Side-chain replacements in a nanobody against a RidA family protein

The target is a RidA family protein from Alphaproteobacteria. The site combines an aromatic loop near its amino terminus, a short stretch of strand, neighbouring loops and an arginine-rich helix. All structures and binding effects described here are computed estimates that experiments would have to confirm.

Target sequence: MPDDERVKALFTEWGFSDAVVTGDTVYLSGVVAALRPGETDLKLAYTRAMDRLGIILGRAGVTWDDVVEMTTYHTDIPGQMPTFKEVKHLYVKAPFPAWTAIGITRLVPDNGITEIKLVAKLPKKKDGSGTP

Starting nanobody sequence: EVQLVESGGGLVQAGGFLRLSCELRGSTLSGYPVAWFRQAPGKEREFVAGMDYLTYYAEFVKGRFTISRDNAKSTVYLQMSSLKPEDTAIYFCARIFPGTDVENEGFAEYWGRGTQVTVSS

Predicted starting complex, target first:
């Protein structure tokens, strides 16, 4: 039962899952934001990445409100952070998750600008389900 | 060696149908985003259709093309209908790096060599 929720998607060659559920905790793999060829508006890249994270959260039975930790890896903090914060505010509401943001040299996909990693907790809905 | 092999191209009259196939050899397609791109002579390559757990279509093909996949056969398909001369191009399939934007060719991990589609008026 927990094993069915630990494996949302398998990328056999790379050896990772979109999300892993263990106990009441959901660990998401990072999602990479990037501009499409010809785009210059960072909001588009971030919105697509955040929307994808929302889909993965939903498939795991959680929402943005259940996120307890966010880690973000940016290739250009001065150039990217103002826009990232603006877009993040559309998805992440109070009470806020713990957030760490760091600068990095590059992401595995070479055209990536930011990778976003989340950890969430399954909501406690005991009365209906009944068991521990 | 990982290889994507497109097939099913050819010459067809306007209004006609084609079904393109793309087989992945040497690795797995299961769980990976996949996409079709096309390139007409003298033009830049452009996104046609793609899928992860959703399907995506370029505006110029919406309603005429359908992407599908058979993970057991490691194959992705592009069903093309109501073909127009403007659809004449080399069609390429790609496996896209997981967790990324399927429409962004910059995330393509592997490319096929392409299959020619020619639509005569």

Numbering runs sequentially along each chain, without an antibody scheme. At the start, the nanobody surrounds target Glu13 and Trp14 with side chains from CDR1 and CDR3, while CDR2 meets the helix around target Arg52. CDR3 also lays phenylalanines against nonpolar surface and extends acidic groups toward target Arg36 and Arg48. Each variant is built on, and compared with, the baseline, meaning the best design so far. A replacement is carried forward only when it improves on that baseline.

The first variant has asparagine in place of Gly31 in CDR1, and predicted affinity increases greatly. The glycine only grazes target Leu10, whereas asparagine hydrogen-bonds to that residue's backbone and rests against target Phe11. A small polar side chain seems to make use of surface that glycine leaves unoccupied. This variant becomes the baseline.

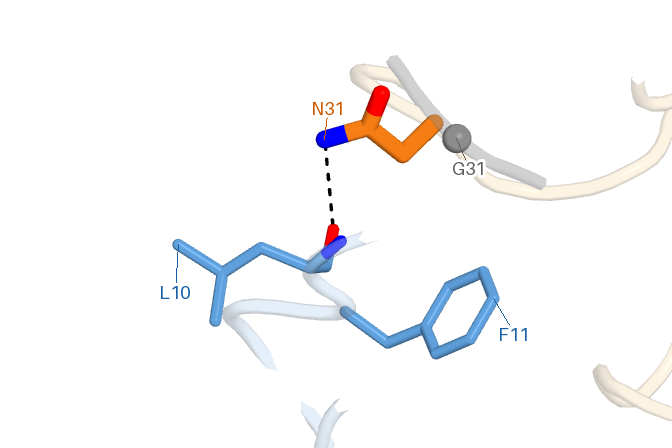
Asparagine in place of Gly31 near target Leu10 and Phe11, with the old residue gray, the new side chain orange and target residues blue. These views use one predicted model apiece and draw its polar contacts as dashes; the text follows the consensus of the predictions, so the two can differ.

With isoleucine in place of Tyr56 in CDR2, predicted binding is reduced. The tyrosine brushes target Arg52, and isoleucine keeps no consistent contact. Binder Thr100 gains packing against target Val32, evidently without compensating. So slight a lost contact does not fully explain the decline.

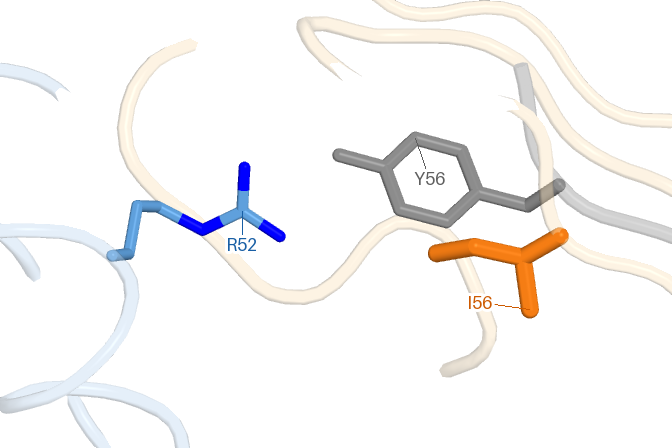
Isoleucine in place of Tyr56, beside target Arg52.

Threonine in place of Asn104 in CDR3 makes the nanobody far less likely to bind, by the model. Asparagine hydrogen-bonds to the backbone of target Leu35 and lies against target Arg36. The shorter, branched threonine may be unable to reach that backbone, although the variant cannot be placed reliably enough to tell.

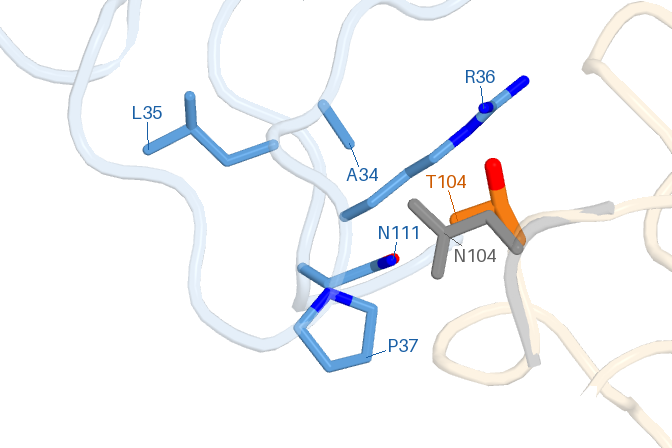
Threonine in place of Asn104, overlaid on the earlier design's pose near target Leu35, Arg36 and Pro37.

When valine stands in place of Pro33 in CDR1, the modelled interface deteriorates severely. Proline makes only glancing contact with target Phe11, yet without it no dependable binding arrangement emerges. Its contribution may be indirect, with the ring restraining the backbone next to binder Asn31 and Tyr32.

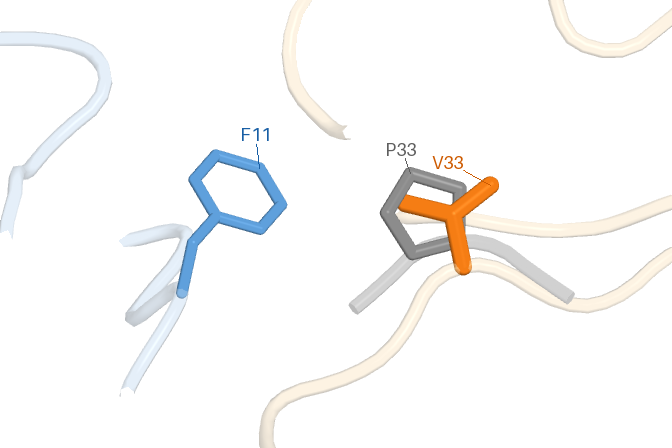
Valine in place of Pro33, next to target Phe11.

A variant with lysine in place of Arg95 in CDR3 is inferior by the score. Lysine preserves the salt bridge to target Glu13, and binder Pro33 gains packing against target Phe11. However, binder Asn31 loses its hydrogen bond to the target backbone at Leu10, as does binder Tyr32 at Glu13 and Trp14. Arginine's broad guanidinium group may hold this target loop in register with CDR1 in a way that charge alone cannot.

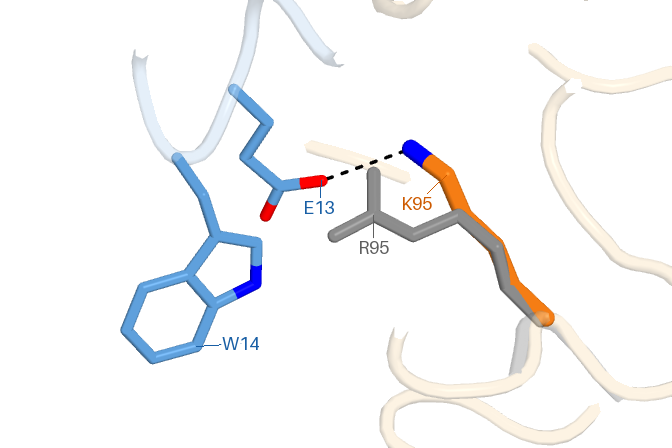
Lysine in place of Arg95, with target Glu13 and Trp14.

Arginine in place of Leu54 in CDR2 leaves predicted binding essentially unchanged. Leucine is at the limit of contact with target Ile55, and the longer arginine settles against it. The added packing brings no clear benefit, so the baseline keeps leucine.

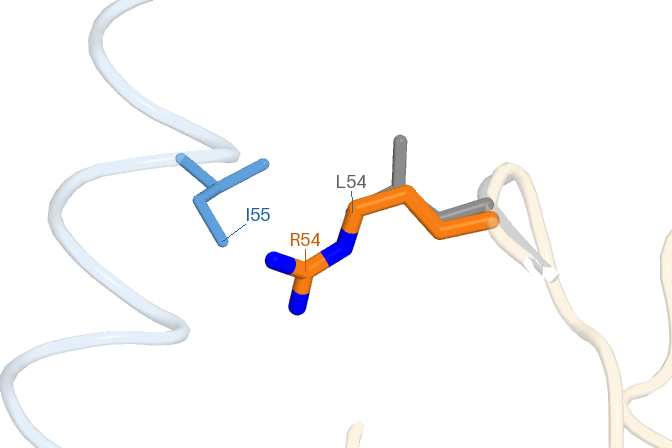
Arginine in place of Leu54, beside target Ile55.

With tryptophan in place of Asp101 in CDR3, predicted affinity decreases sharply. The aspartate forms salt bridges with target Arg36 and Arg48, while the variant has no trustworthy position on the target. Tryptophan removes the charge and adds considerable bulk, and either could be responsible.

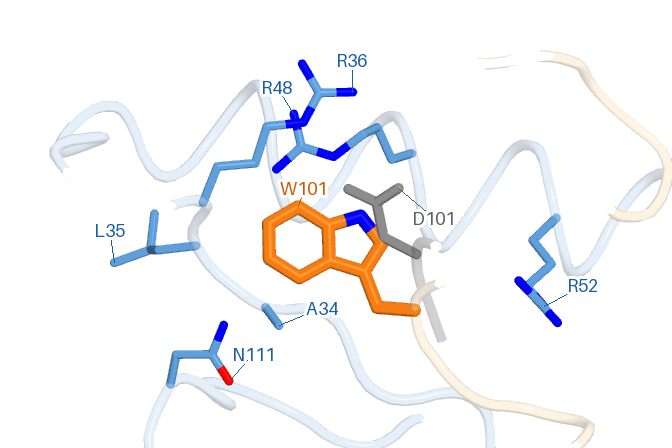
Tryptophan in place of Asp101, among target Arg36, Arg48 and Arg52.

Serine in place of Thr28 in CDR1 is about level with the baseline by the score. The threonine's faint contact with target Thr12 disappears, while binder Ser30 picks up a hydrogen bond to the same residue. The threonine methyl group appears to matter little, and the replacement is not kept.

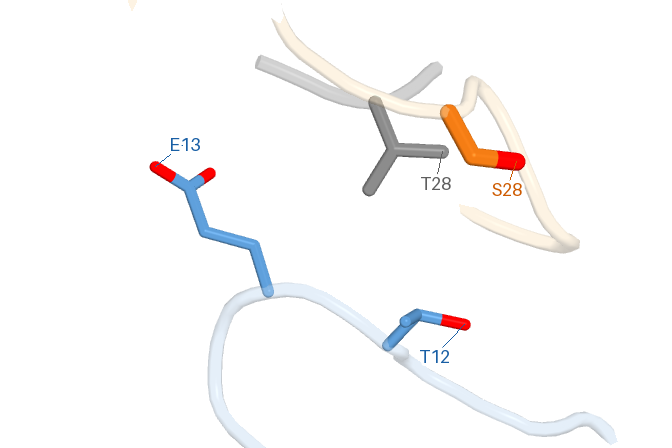
Serine in place of Thr28, near target Thr12 and Glu13.

Putting tyrosine in place of Phe107 in CDR3 greatly reduces predicted binding. The phenylalanine ring nestles among target Val32, Ala34, Pro109 and Asn111, and with tyrosine the model finds no convincing complex. The added hydroxyl probably lacks either room or a hydrogen-bond partner in this largely nonpolar niche.

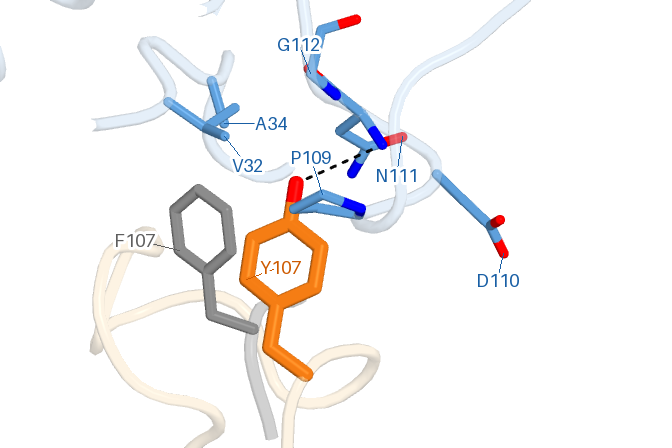
Tyrosine in place of Phe107, among target Val32, Ala34, Pro109 and Asn111.

Asparagine in place of Asp101 gives a variant that is far inferior by the score. Its placement on the target is uncertain, and a neutral amide cannot reproduce the salt bridges to target Arg36 and Arg48. Since asparagine is nearly the size of aspartate, lost charge is the simplest explanation for both this result and the tryptophan one.

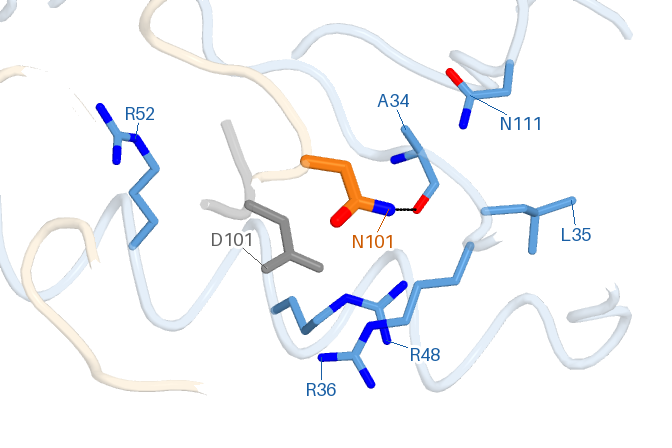
Asparagine in place of Asp101, with target Arg36, Arg48 and Arg52.

With valine in place of Tyr32 in CDR1, the modelled interface deteriorates. Tyrosine lies across target Phe11, Glu13 and Trp14 and hydrogen-bonds to the backbone of the latter two, whereas valine scarcely reaches Glu13. Hydrogen bonds from binder Gly99 to target Val32 and from binder Thr100 to target Arg52 also vanish, suggesting that the ring helps seat CDR3 as well.

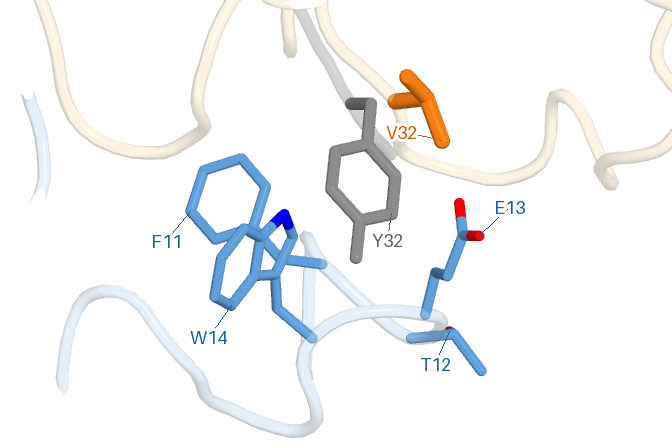
Valine in place of Tyr32, beside target Phe11, Glu13 and Trp14.

A nanobody with lysine in place of Asp52 in CDR2 is much less likely to bind, by the model. The aspartate makes a salt bridge with the target's Arg52. Lysine would set a positive charge against that arginine, and repulsion plausibly explains why no well-defined complex is predicted.

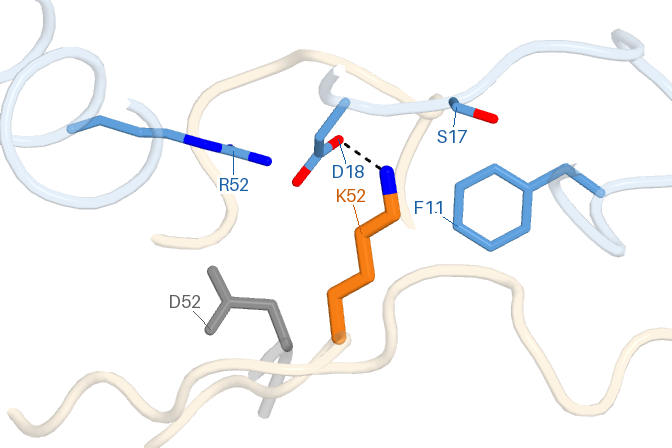
Lysine in place of Asp52, near target Phe11, Asp18 and Arg52.

With glutamate in place of Asp52, predicted affinity increases. The salt bridge to target Arg52 persists, and binder Thr100 now leans against target Val32. The extra methylene may let the charges pair more comfortably while CDR3 settles closer. Glu52 joins Asn31 in the baseline.

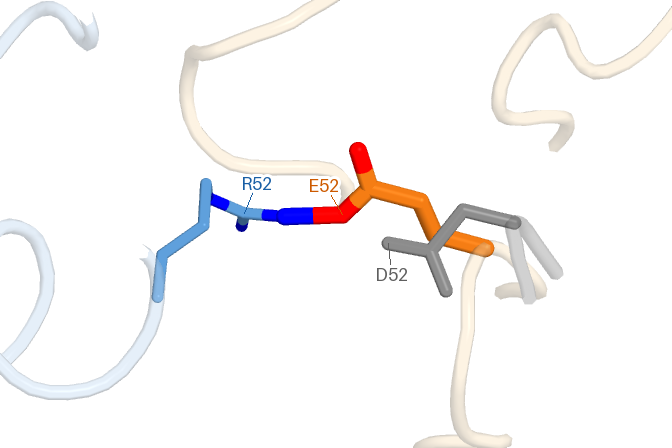
Glutamate in place of Asp52, facing target Arg52.

Tyrosine in place of the new Glu52 makes the modelled interface deteriorate markedly. The ring lies against target Arg52, but the salt bridge is gone. Together with the lysine result, this suggests that the position needs a negative charge, for which packing is a poor substitute.

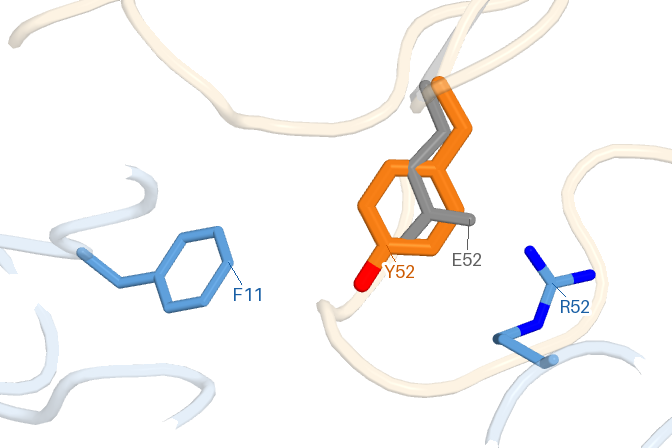
Tyrosine in place of Glu52, with target Phe11 and Arg52.

When methionine stands in place of Arg95, predicted binding is greatly reduced. Methionine cannot form the salt bridge to target Glu13 and finds no lasting contact of its own. Binder Asn31 also loses its packing against target Ala9 and its hydrogen bond to the Leu10 backbone, and binder Tyr32 loses its bond to the Glu13 backbone. Given the milder setback with lysine, both charge and shape seem to count here.

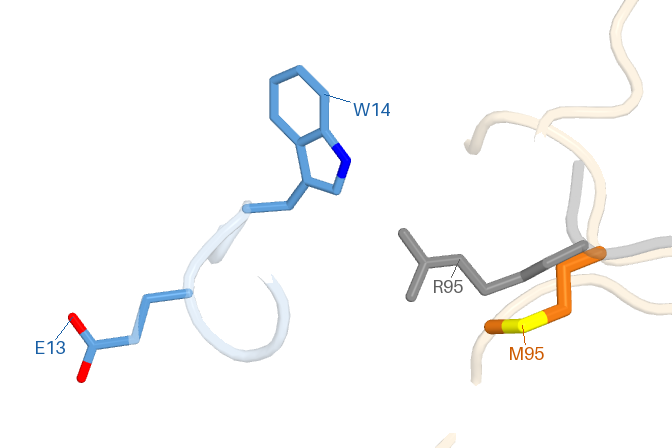
Methionine in place of Arg95, near target Glu13 and Trp14.

Asparagine in place of Thr28 leaves predicted affinity about where it was. In the current baseline the threonine rests against target Thr12, which asparagine only skims. As with serine, loosening this contact seems to cost little. Thr28 stays.

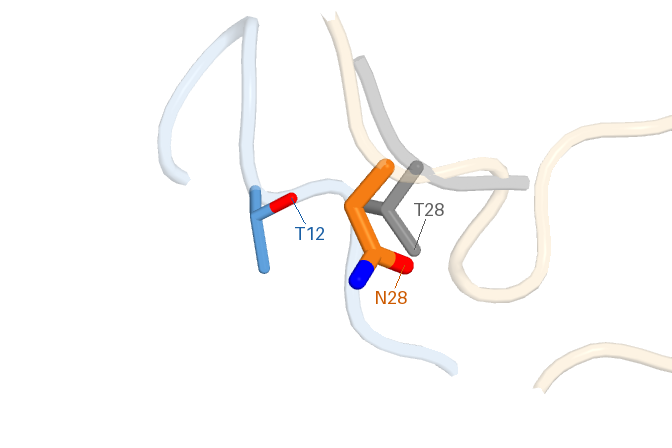
Asparagine in place of Thr28, beside target Thr12.

The variant with methionine in place of Gly99 in CDR3 is superior by the score. Glycine offers a main-chain hydrogen bond to the backbone of target Val32. Methionine retains it and extends among target Phe11, Phe16, Val31 and Ile56, also touching Asp18, Ser29 and Gly30. Its flexible, nonpolar side chain appears to fill a largely hydrophobic pocket without disturbing the backbone pairing. Met99 enters the baseline.

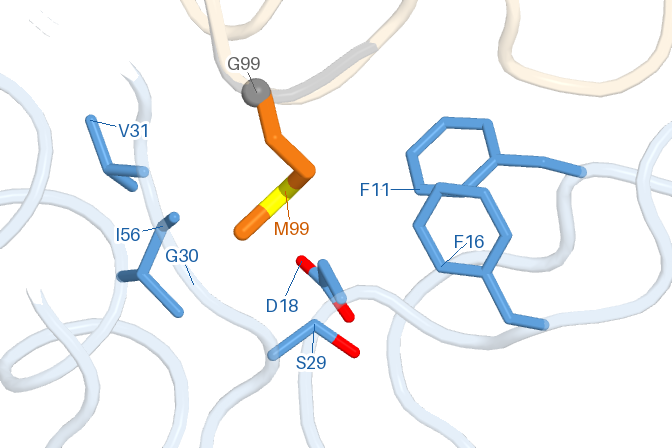
Methionine in place of Gly99, among target Phe11, Phe16, Val31 and Ile56.

With tyrosine in place of Val102 in CDR3, predicted affinity decreases steeply. Valine hardly meets target Arg52, and tyrosine does pack against it. Elsewhere, though, binder Ser30 and Asn31 lose hydrogen bonds to target Thr12 and Leu10 respectively, and binder Tyr53 loses its packing against target Asp18. The larger ring may shift the whole nanobody, gaining local contact at the expense of the other loops.

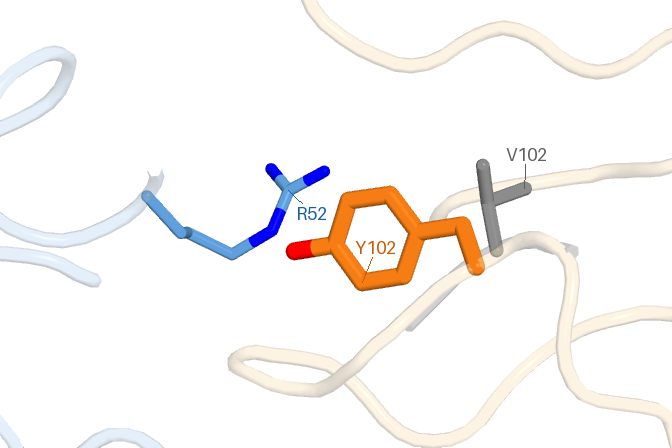
Tyrosine in place of Val102, next to target Arg52.

The best design overall carries asparagine in place of Gly31, glutamate in place of Asp52 and methionine in place of Gly99. Its predicted binding is greatly improved over the start, and its interface is modelled with confidence.

Final nanobody sequence: EVQLVESGGGLVQAGGFLRLSCELRGSTLSNYPVAWFRQAPGKEREFVAGMEYLTYYAEFVKGRFTISRDNAKSTVYLQMSSLKPEDTAIYFCARIFPMTDVENEGFAEYWGRGTQVTVSS

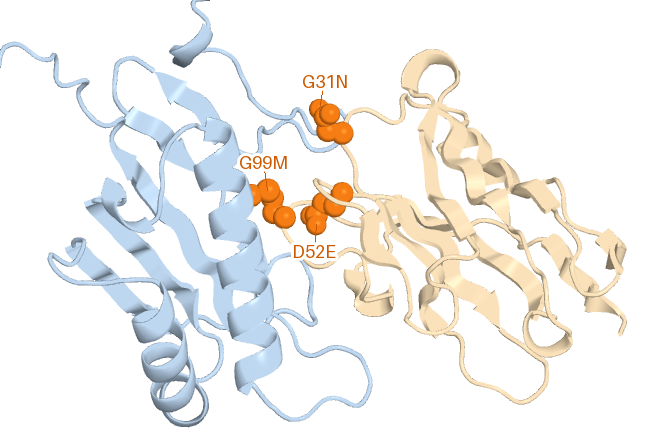
The whole final complex, with the target pale blue, the nanobody pale orange and the side chains that differ from the start as orange spheres.

Against this target, the predictions favor a binder that grips the amino-terminal loop through its backbone as well as its side chains. Binder Asn31 and Tyr32 supply hydrogen bonds and packing there, and arginine at 95 is the preferred partner for target Glu13. The target's arginines call for acids, with glutamate at binder position 52 facing Arg52 and aspartate at 101 facing Arg36 and Arg48. The nonpolar surfaces favor methionine at binder position 99 and phenylalanine at 107. Binder Asn104 is worth keeping for its reach to the target backbone, and Pro33 probably for loop shape, while positions 28 and 54 tolerate the replacements tried.

The predictions disfavor neutralizing those charged positions, facing target Arg52 with a positive charge, adding a hydroxyl at binder position 107, trading the ring at 32 for a small side chain or introducing a bulky one at 102. They also prefer tyrosine to isoleucine at 56. Added size is favored where it seems to occupy vacant space and leaves the existing hydrogen bonds and salt bridges intact.